The starting design was an 81-residue helical minibinder set against a mostly helical surface of its target, an NR LBD domain-containing protein from Mytilus. The binding verdicts here came from evaluating predicted interfaces, so structures and outcomes alike were computed, not measured.

Target sequence: MSKLWVRLMEGVKYYNEQVMGFASKTPGFSKFTMADQEKLTMNAYMEIWMMINSEFLCENESYVLLNNRKVFYSKATMKMILGEELTTLMLDFGRKFCQYNLSDTEIGLLSAIRLTNPDVENLEERDKVELLNSHFLDIFASMFNKRPHSSRMALSLFQYMSVLKTITQLQQEAIFNFSLDSPPVEVVTEIDVTPT

Starting binder: DKIEELRDLFWDLFYYYAFNPGFFRDDEVMEAFRESFEELLDEEEAEELLDALESGDDEELIEALQMILEAIREVKEERRR

The predicted pose of the binder on its target:
Amino acid sequence: MSKLWVRLMEGVKYYNEQVMGFASKTPGFSKFTMADQEKLTMNAYMEIWMMINSEFLCENESYVLLNNRKVFYSKATMKMILGEELTTLMLDFGRKFCQYNLSDTEIGLLSAIRLTNPDVENLEERDKVELLNSHFLDIFASMFNKRPHSSRMALSLFQYMSVLKTITQLQQEAIFNFSLDSPPVEVVTEIDVTPT
Amino acid sequence: DKIEELRDLFWDLFYYYAFNPGFFRDDEVMEAFRESFEELLDEEEAEELLDALESGDDEELIEALQMILEAIREVKEERRR
Repeated sequence: MSKLWVRLMEGVKYYNEQVMGFASKTPGFSKFTMADQEKLTMNAYMEIWMMINSEFLCENESYVLLNNRKVFYSKATMKMILGEELTTLMLDFGRKFCQYNLSDTEIGLLSAIRLTNPDVENLEERDKVELLNSHFLDIFASMFNKRPHSSRMALSLFQYMSVLKTITQLQQEAIFNFSLDSPPVEVVTEIDVTPT
Repeated sequence: DKIEELRDLFWDLFYYYAFNPGFFRDDEVMEAFRESFEELLDEEEAEELLDALESGDDEELIEALQMILEAIREVKEERRR
């Protein structure tokens, strides 16, 4: 348990590098104040991770990239960290999200929409965040309207995005409870695992 | 409630650790951490956490997260008595 917790903390750092890379390349994002970039990223990072890595969630039992190697957390390990109910919700999200067959561009636009949430507390430049969010929404709507049955699919997708917000709130609670249940130990070296 | 404040402190340090330290590091952020540590922890604990923050070393920050968790466990244990 304690060694698993330390490994999780090390994995979170590598997992967040992927999200920070996305945020830094999101058009217009770097023009916000640093404080706003921090608040927006902290609000959305788990949602962005799940969308960017949705292919692996639906095909694999989650993973963490360590030192350019993929580490698969087994379903049993995910249950130990997150609990059974949350693990099921995350894997079910992956399967259902993949059924939309979104392009990389569509996934990127959804992630940018979540990143530029104008309702985040204490934003310094809320109007600028709202403007950029509206711009990404317009682009996504224009692109998505070319799909067959686009209205029904869009409604379903945005309803499902609210489920994603609930999942991230449960993830935070589960990580805290797992952290509190893990006794302190010396920090250990990373574990190398060859992906299969 | 002290447990709730320590929980908030855990998440603040968690985000500092989880994101690149240069992403969050400035004098206002460091002073906010100092104020919270001095309010919620004893003088020795607060100095150890501040040293970890100033180092920016991943292993020291992970140990700092464990110190906050131990403080929460101690408060919970005291309340059971």

Binder helix 1 and the following loop laid a row of aromatic side chains across the target, from its F176 past M9 and V12 to M42 and Y45. Helix 4 covered target W5 and L180, and its D58 formed a salt bridge with target K13. Below, residues belong to the binder unless marked as the target's, and the baseline means the best design so far.

## Step 1: F10S/F14V

In helix 1, F10 rested on target F176, and F14 on target M9 and V12. If both swaps were made, the binder was predicted to bind far worse. Neither new residue could be placed reliably. Removing two large rings probably cost too much hydrophobic surface, though the swaps were not tested separately. Both were dropped.

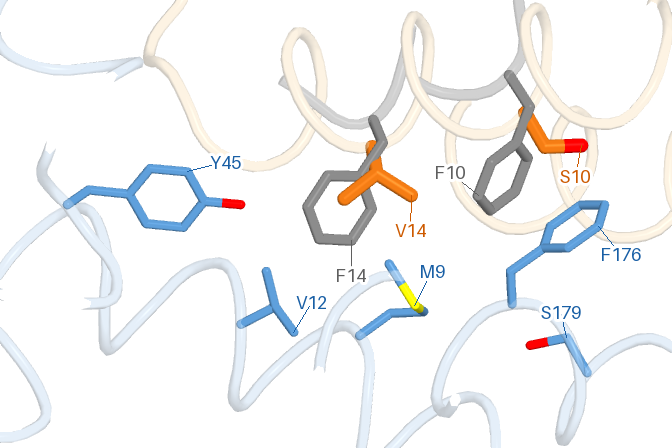
F10S/F14V near target M9, V12 and F176, with old side chains gray, new ones orange and target residues blue. Here and below, any dashes link polar atoms that lie close in one sampled model; the text counts only contacts that most of the models share.

## Step 2: F24L

Loop residue F24 lay against target E38 and M42. According to the prediction, F24L made the binder no better or worse at holding the target. Leucine only grazed target E38, suggesting that the ring's contacts were dispensable. The baseline kept F24.

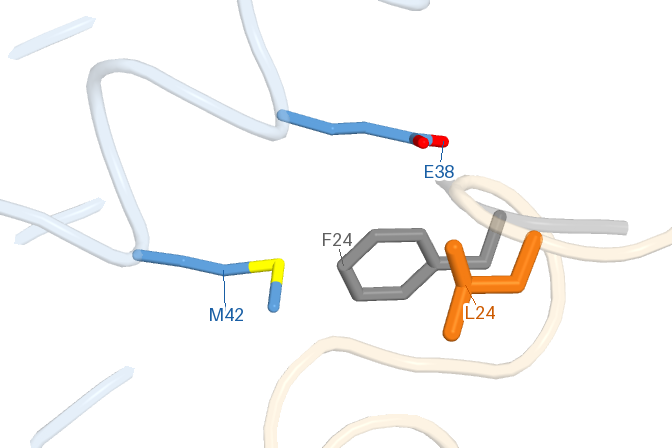
F24L beside target E38 and M42.

## Step 3: N20V/Q66L

N20, in the loop, had no consistent partner, while Q66 in helix 4 touched target W5 and P184 and hydrogen-bonded to the backbone of target V185. Bottom line on N20V/Q66L: poorer predicted binding, so neither was kept.

V20 brushed target K13, and L66 met target M1 and W5 but could not form the hydrogen bond. F24, I62 and R73 also lost contacts. Either swap could have been responsible.

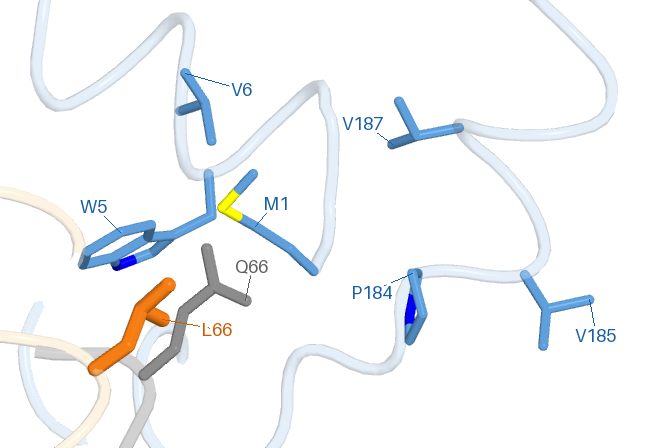
Q66L among target M1, W5, P184 and V185.

## Step 4: R7I/W11S

These helix 1 residues both leaned on target F176, and W11 also reached target Q172 and I175. With R7I/W11S in place, the binder was expected to bind worse. I7 still touched target F176, but S11 had no lasting contact, and F23 lost target E38. The missing indole was a plausible cause, although R7I may have contributed. The baseline stood.

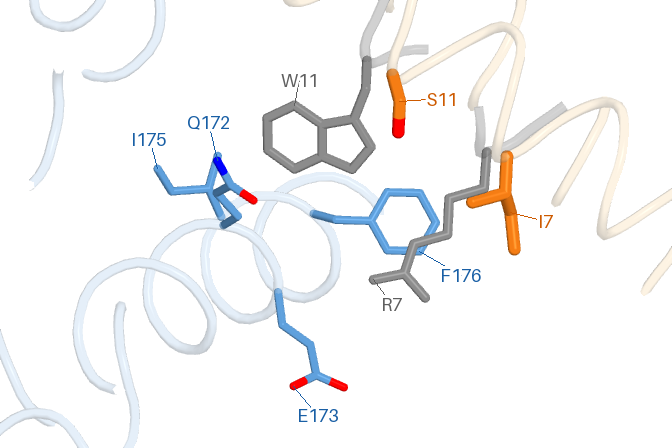
R7I/W11S near target Q172, I175 and F176.

## Step 5: E63D

E63 in helix 4 sat against target V187. The prediction had E63D holding the target about as well as the baseline. The shorter aspartate kept the charge but lost the contact, which apparently mattered little. E63 stayed.

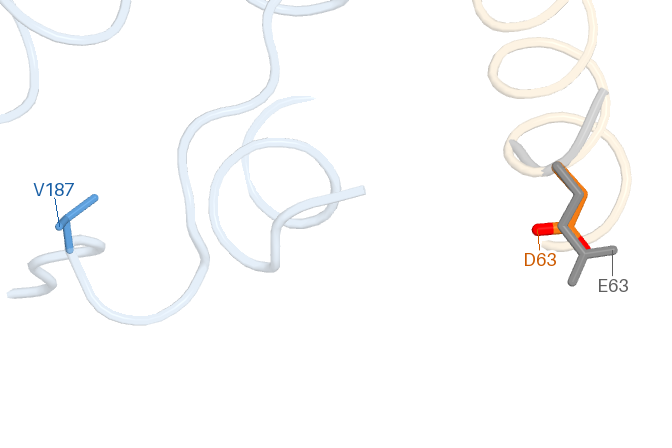
E63D beside target V187.

## Step 6: L69V

L69 in helix 4 nestled among target W5, S179 and L180. The verdict on L69V: far poorer computed binding. Valine kept target S179 and L180 but traded target W5 for M1, while Q66 shifted from target P184 to M1. A shorter, beta-branched side chain probably filled this space badly, and valine also favors helices less. The swap was discarded.

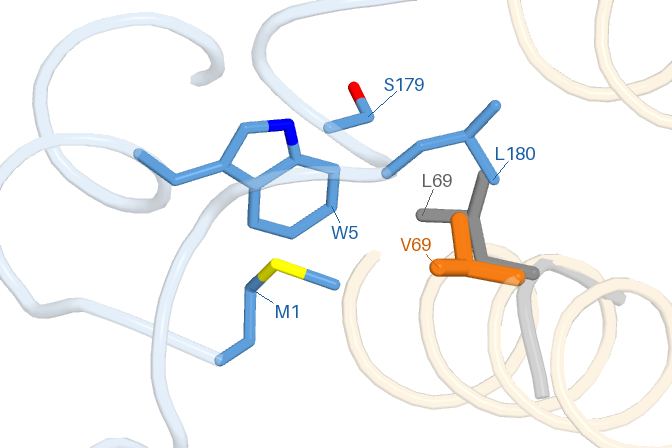
L69V among target M1, W5, S179 and L180.

## Step 7: F19Y

At the end of helix 1, F19 was surrounded by target N16, M20, T41, M42 and Y45. If it became tyrosine, binding was predicted to weaken. Y19 hydrogen-bonded to the backbone of target T41 and M42 but lost target Y45. Burying a hydroxyl means stripping away its water, a cost the new bonds may not have repaid. F19 remained.

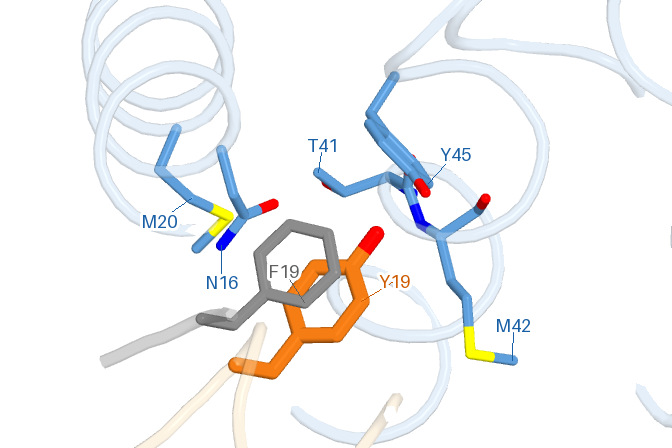
F19Y among target N16, M20, T41, M42 and Y45.

## Step 8: F10W/F14Y

F10 still lay on target F176, and F14 on target M9 and V12. According to the prediction, F10W/F14Y made the binder better at holding the target. W10 kept target F176 and reached target S179 too, while Y14 retained the old partners. The broader indole offered a possible explanation, but the gain belonged to the pair, which entered the baseline.

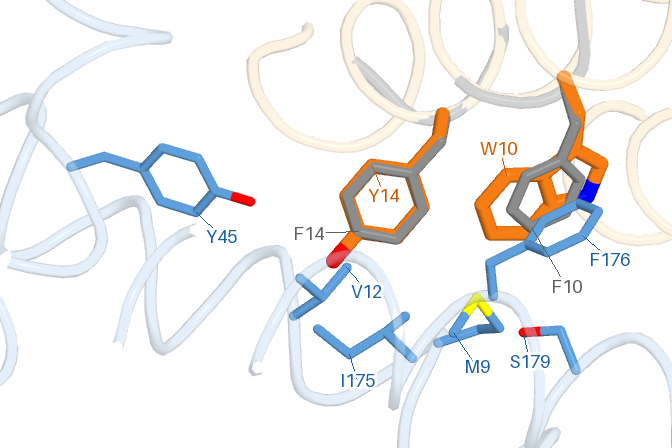
F10W/F14Y near target M9, V12, F176 and S179.

## Step 9: A18L

A18 in helix 1 touched only target V12. Bottom line on A18L: improved predicted binding. Leucine extended across target V12, N16 and Y45, and its backbone hydrogen-bonded to target N16. Elsewhere, the F24 backbone gained a bond to target E38, and W11 lost target I175. Leucine likely filled space that alanine had left empty, and it was carried forward.

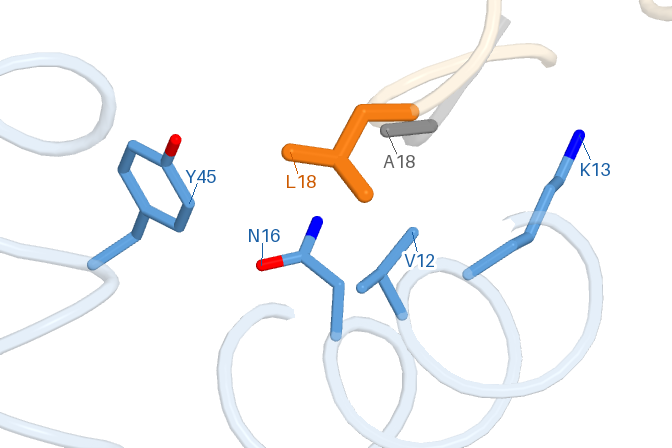
A18L beside target V12, N16 and Y45.

## Step 10: W11Y/E63R

In this baseline, W11 contacted target Q172 and F176, while E63 no longer had a regular partner. With both swaps made, the binder was expected to bind about equally well. Y11 preserved the packing and hydrogen-bonded to the backbone of target Q172. R63 did not engage the target, which may explain why reversing the charge was tolerated. Neither swap was adopted.

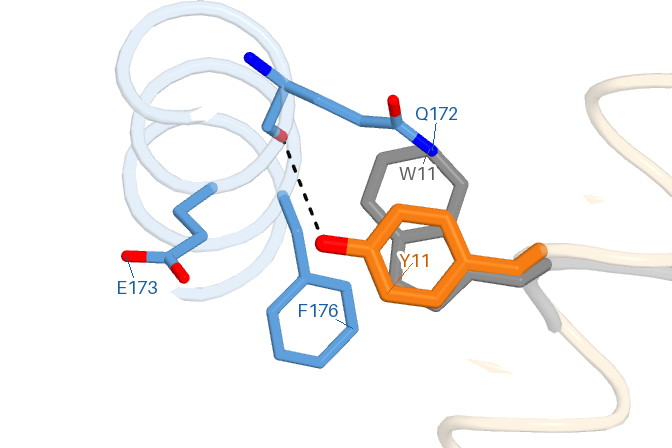
W11Y near target Q172, E173 and F176.

## Step 11: R7K

R7 lay along target F176. As modelled, R7K left the binder's hold essentially unchanged. Lysine kept that contact and added a salt bridge to target E173, while F23 lost a contact with target M20. One long, positive side chain seemed able to replace another. The baseline retained arginine.

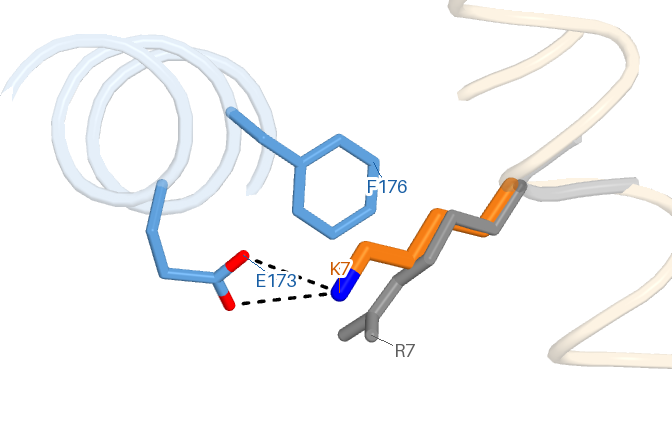
R7K beside target E173 and F176.

## Step 12: N20E/K76Y

By now the N20 backbone hydrogen-bonded to target K13, while K76 in helix 4 just skimmed target L180. The verdict on N20E/K76Y: poorer computed binding.

E20 lost the bond and formed no stable salt bridge, and Y76 was still only brushing target L180. F23 lost target T41, and F24 its bond to target E38. A disturbed loop would fit these losses, but neither swap was isolated, and both were dropped.

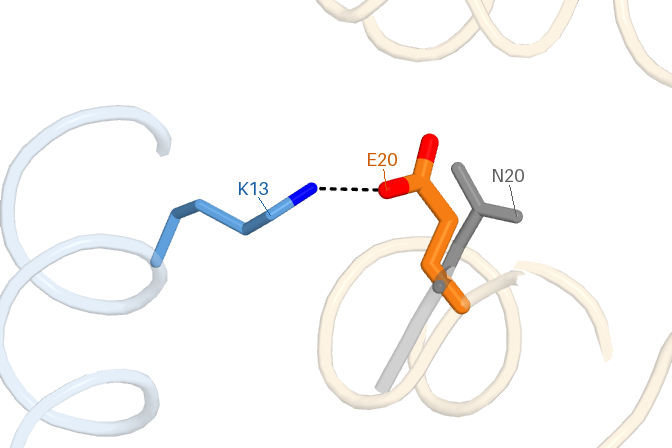
N20E near target K13.

## Step 13: W11Y/F24L

W11 rested on target Q172 and F176, and F24 on target E38 and M42. If both were swapped, binding was predicted to stay about level. Y11 again added a bond to the backbone of target Q172. L24 touched only target E38, without the backbone bond, and F23 lost target M20 and T41. The contacts did not explain why these losses cost so little. The baseline was unchanged.

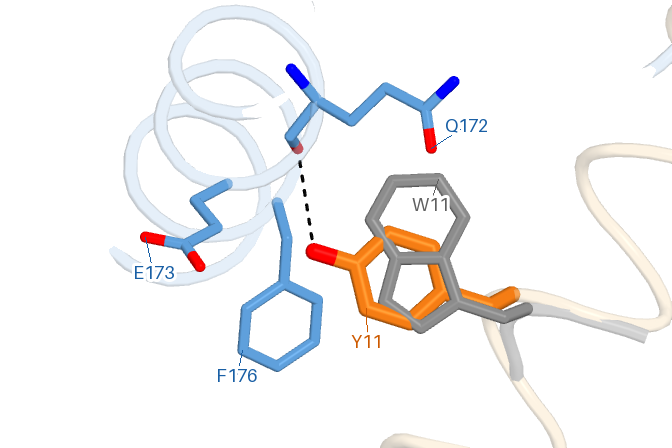
W11Y alongside target Q172, E173 and F176.

## Step 14: L69Q

L69 still sat between target W5, S179 and L180. According to the prediction, L69Q made the binder far worse at holding the target. Glutamine kept target W5 and hydrogen-bonded to target S179 but lost target L180, and F19 and F23 shed contacts too. A polar amide probably could not stand in for leucine in this greasy spot, and L69 stayed.

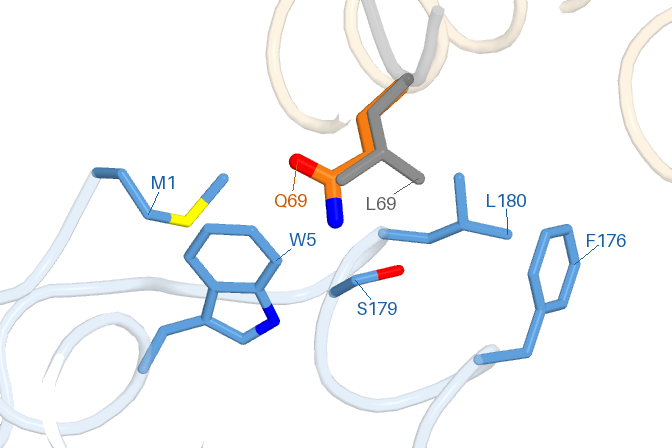
L69Q among target W5, S179 and L180.

## Step 15: R7L

The only steady partner of R7 was target F176. Bottom line on R7L: far poorer predicted binding. Leucine still touched that ring, so the contacts did not explain the drop. Since lysine had been tolerated, length or positive charge near target E173 may have mattered, which would also fit the R7I/W11S result. The swap was rejected.

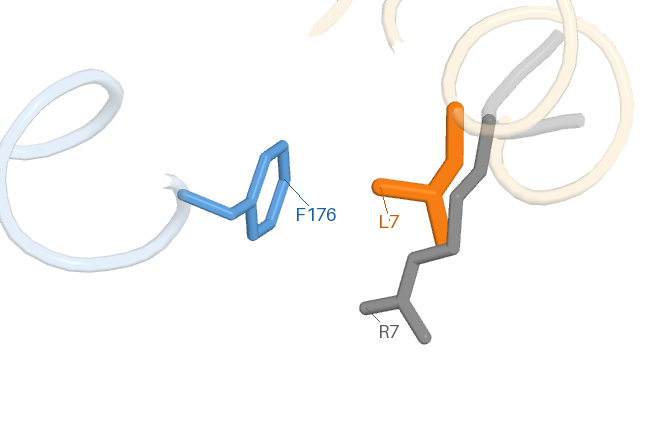
R7L beside target F176.

## Step 16: W11Y

W11, lying against target Q172 and F176, was now swapped alone. With tyrosine there, the binder was expected to bind about equally well. Y11 kept both partners and bonded to the backbone of target Q172, suggesting that either ring covered this patch adequately. The baseline kept W11.

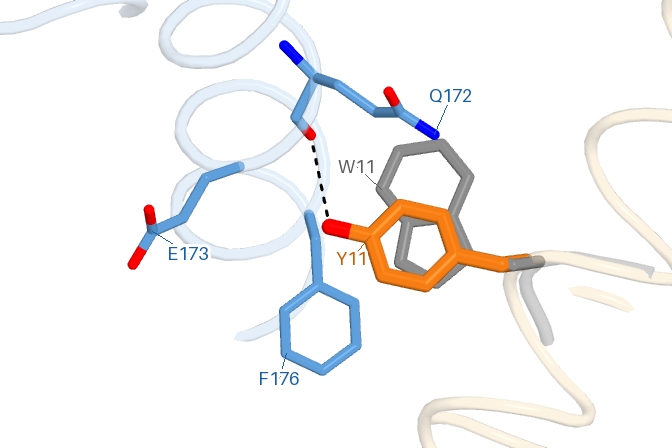
W11Y with target Q172, E173 and F176.

## The resulting design

The best design carried F10W/F14Y/A18L. It had a confidently modelled interface and was predicted to bind far better than the start.

Final binder: DKIEELRDLWWDLYYYYLFNPGFFRDDEVMEAFRESFEELLDEEEAEELLDALESGDDEELIEALQMILEAIREVKEERRR

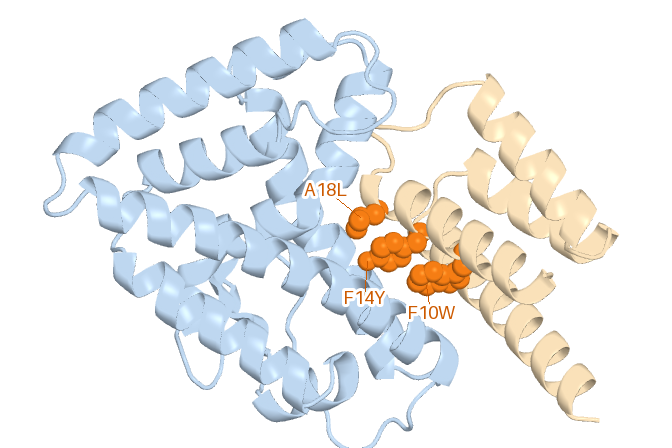
The whole final complex, with the target pale blue, the binder pale orange and the side chains changed by F10W/F14Y/A18L as orange spheres.

Against this target, the predictions favored bulky, largely hydrophobic side chains along helix 1: W10 and Y14 together over target F176, M9 and V12, leucine at 18, and phenylalanine rather than tyrosine at 19. Position 11 accepted tryptophan or tyrosine, and position 7 did best with arginine or lysine. On helix 4, they strongly favored leucine at 69, spanning target W5 and L180. Positions 24 and 63 tolerated the swaps tried.

The predictions argued against shrinking 10 and 14 together, placing leucine at 7, or making 69 shorter or polar, and against both pairs that altered N20. New polar contacts were not enough on their own, and both predicted gains came with larger side chains that extended existing packing.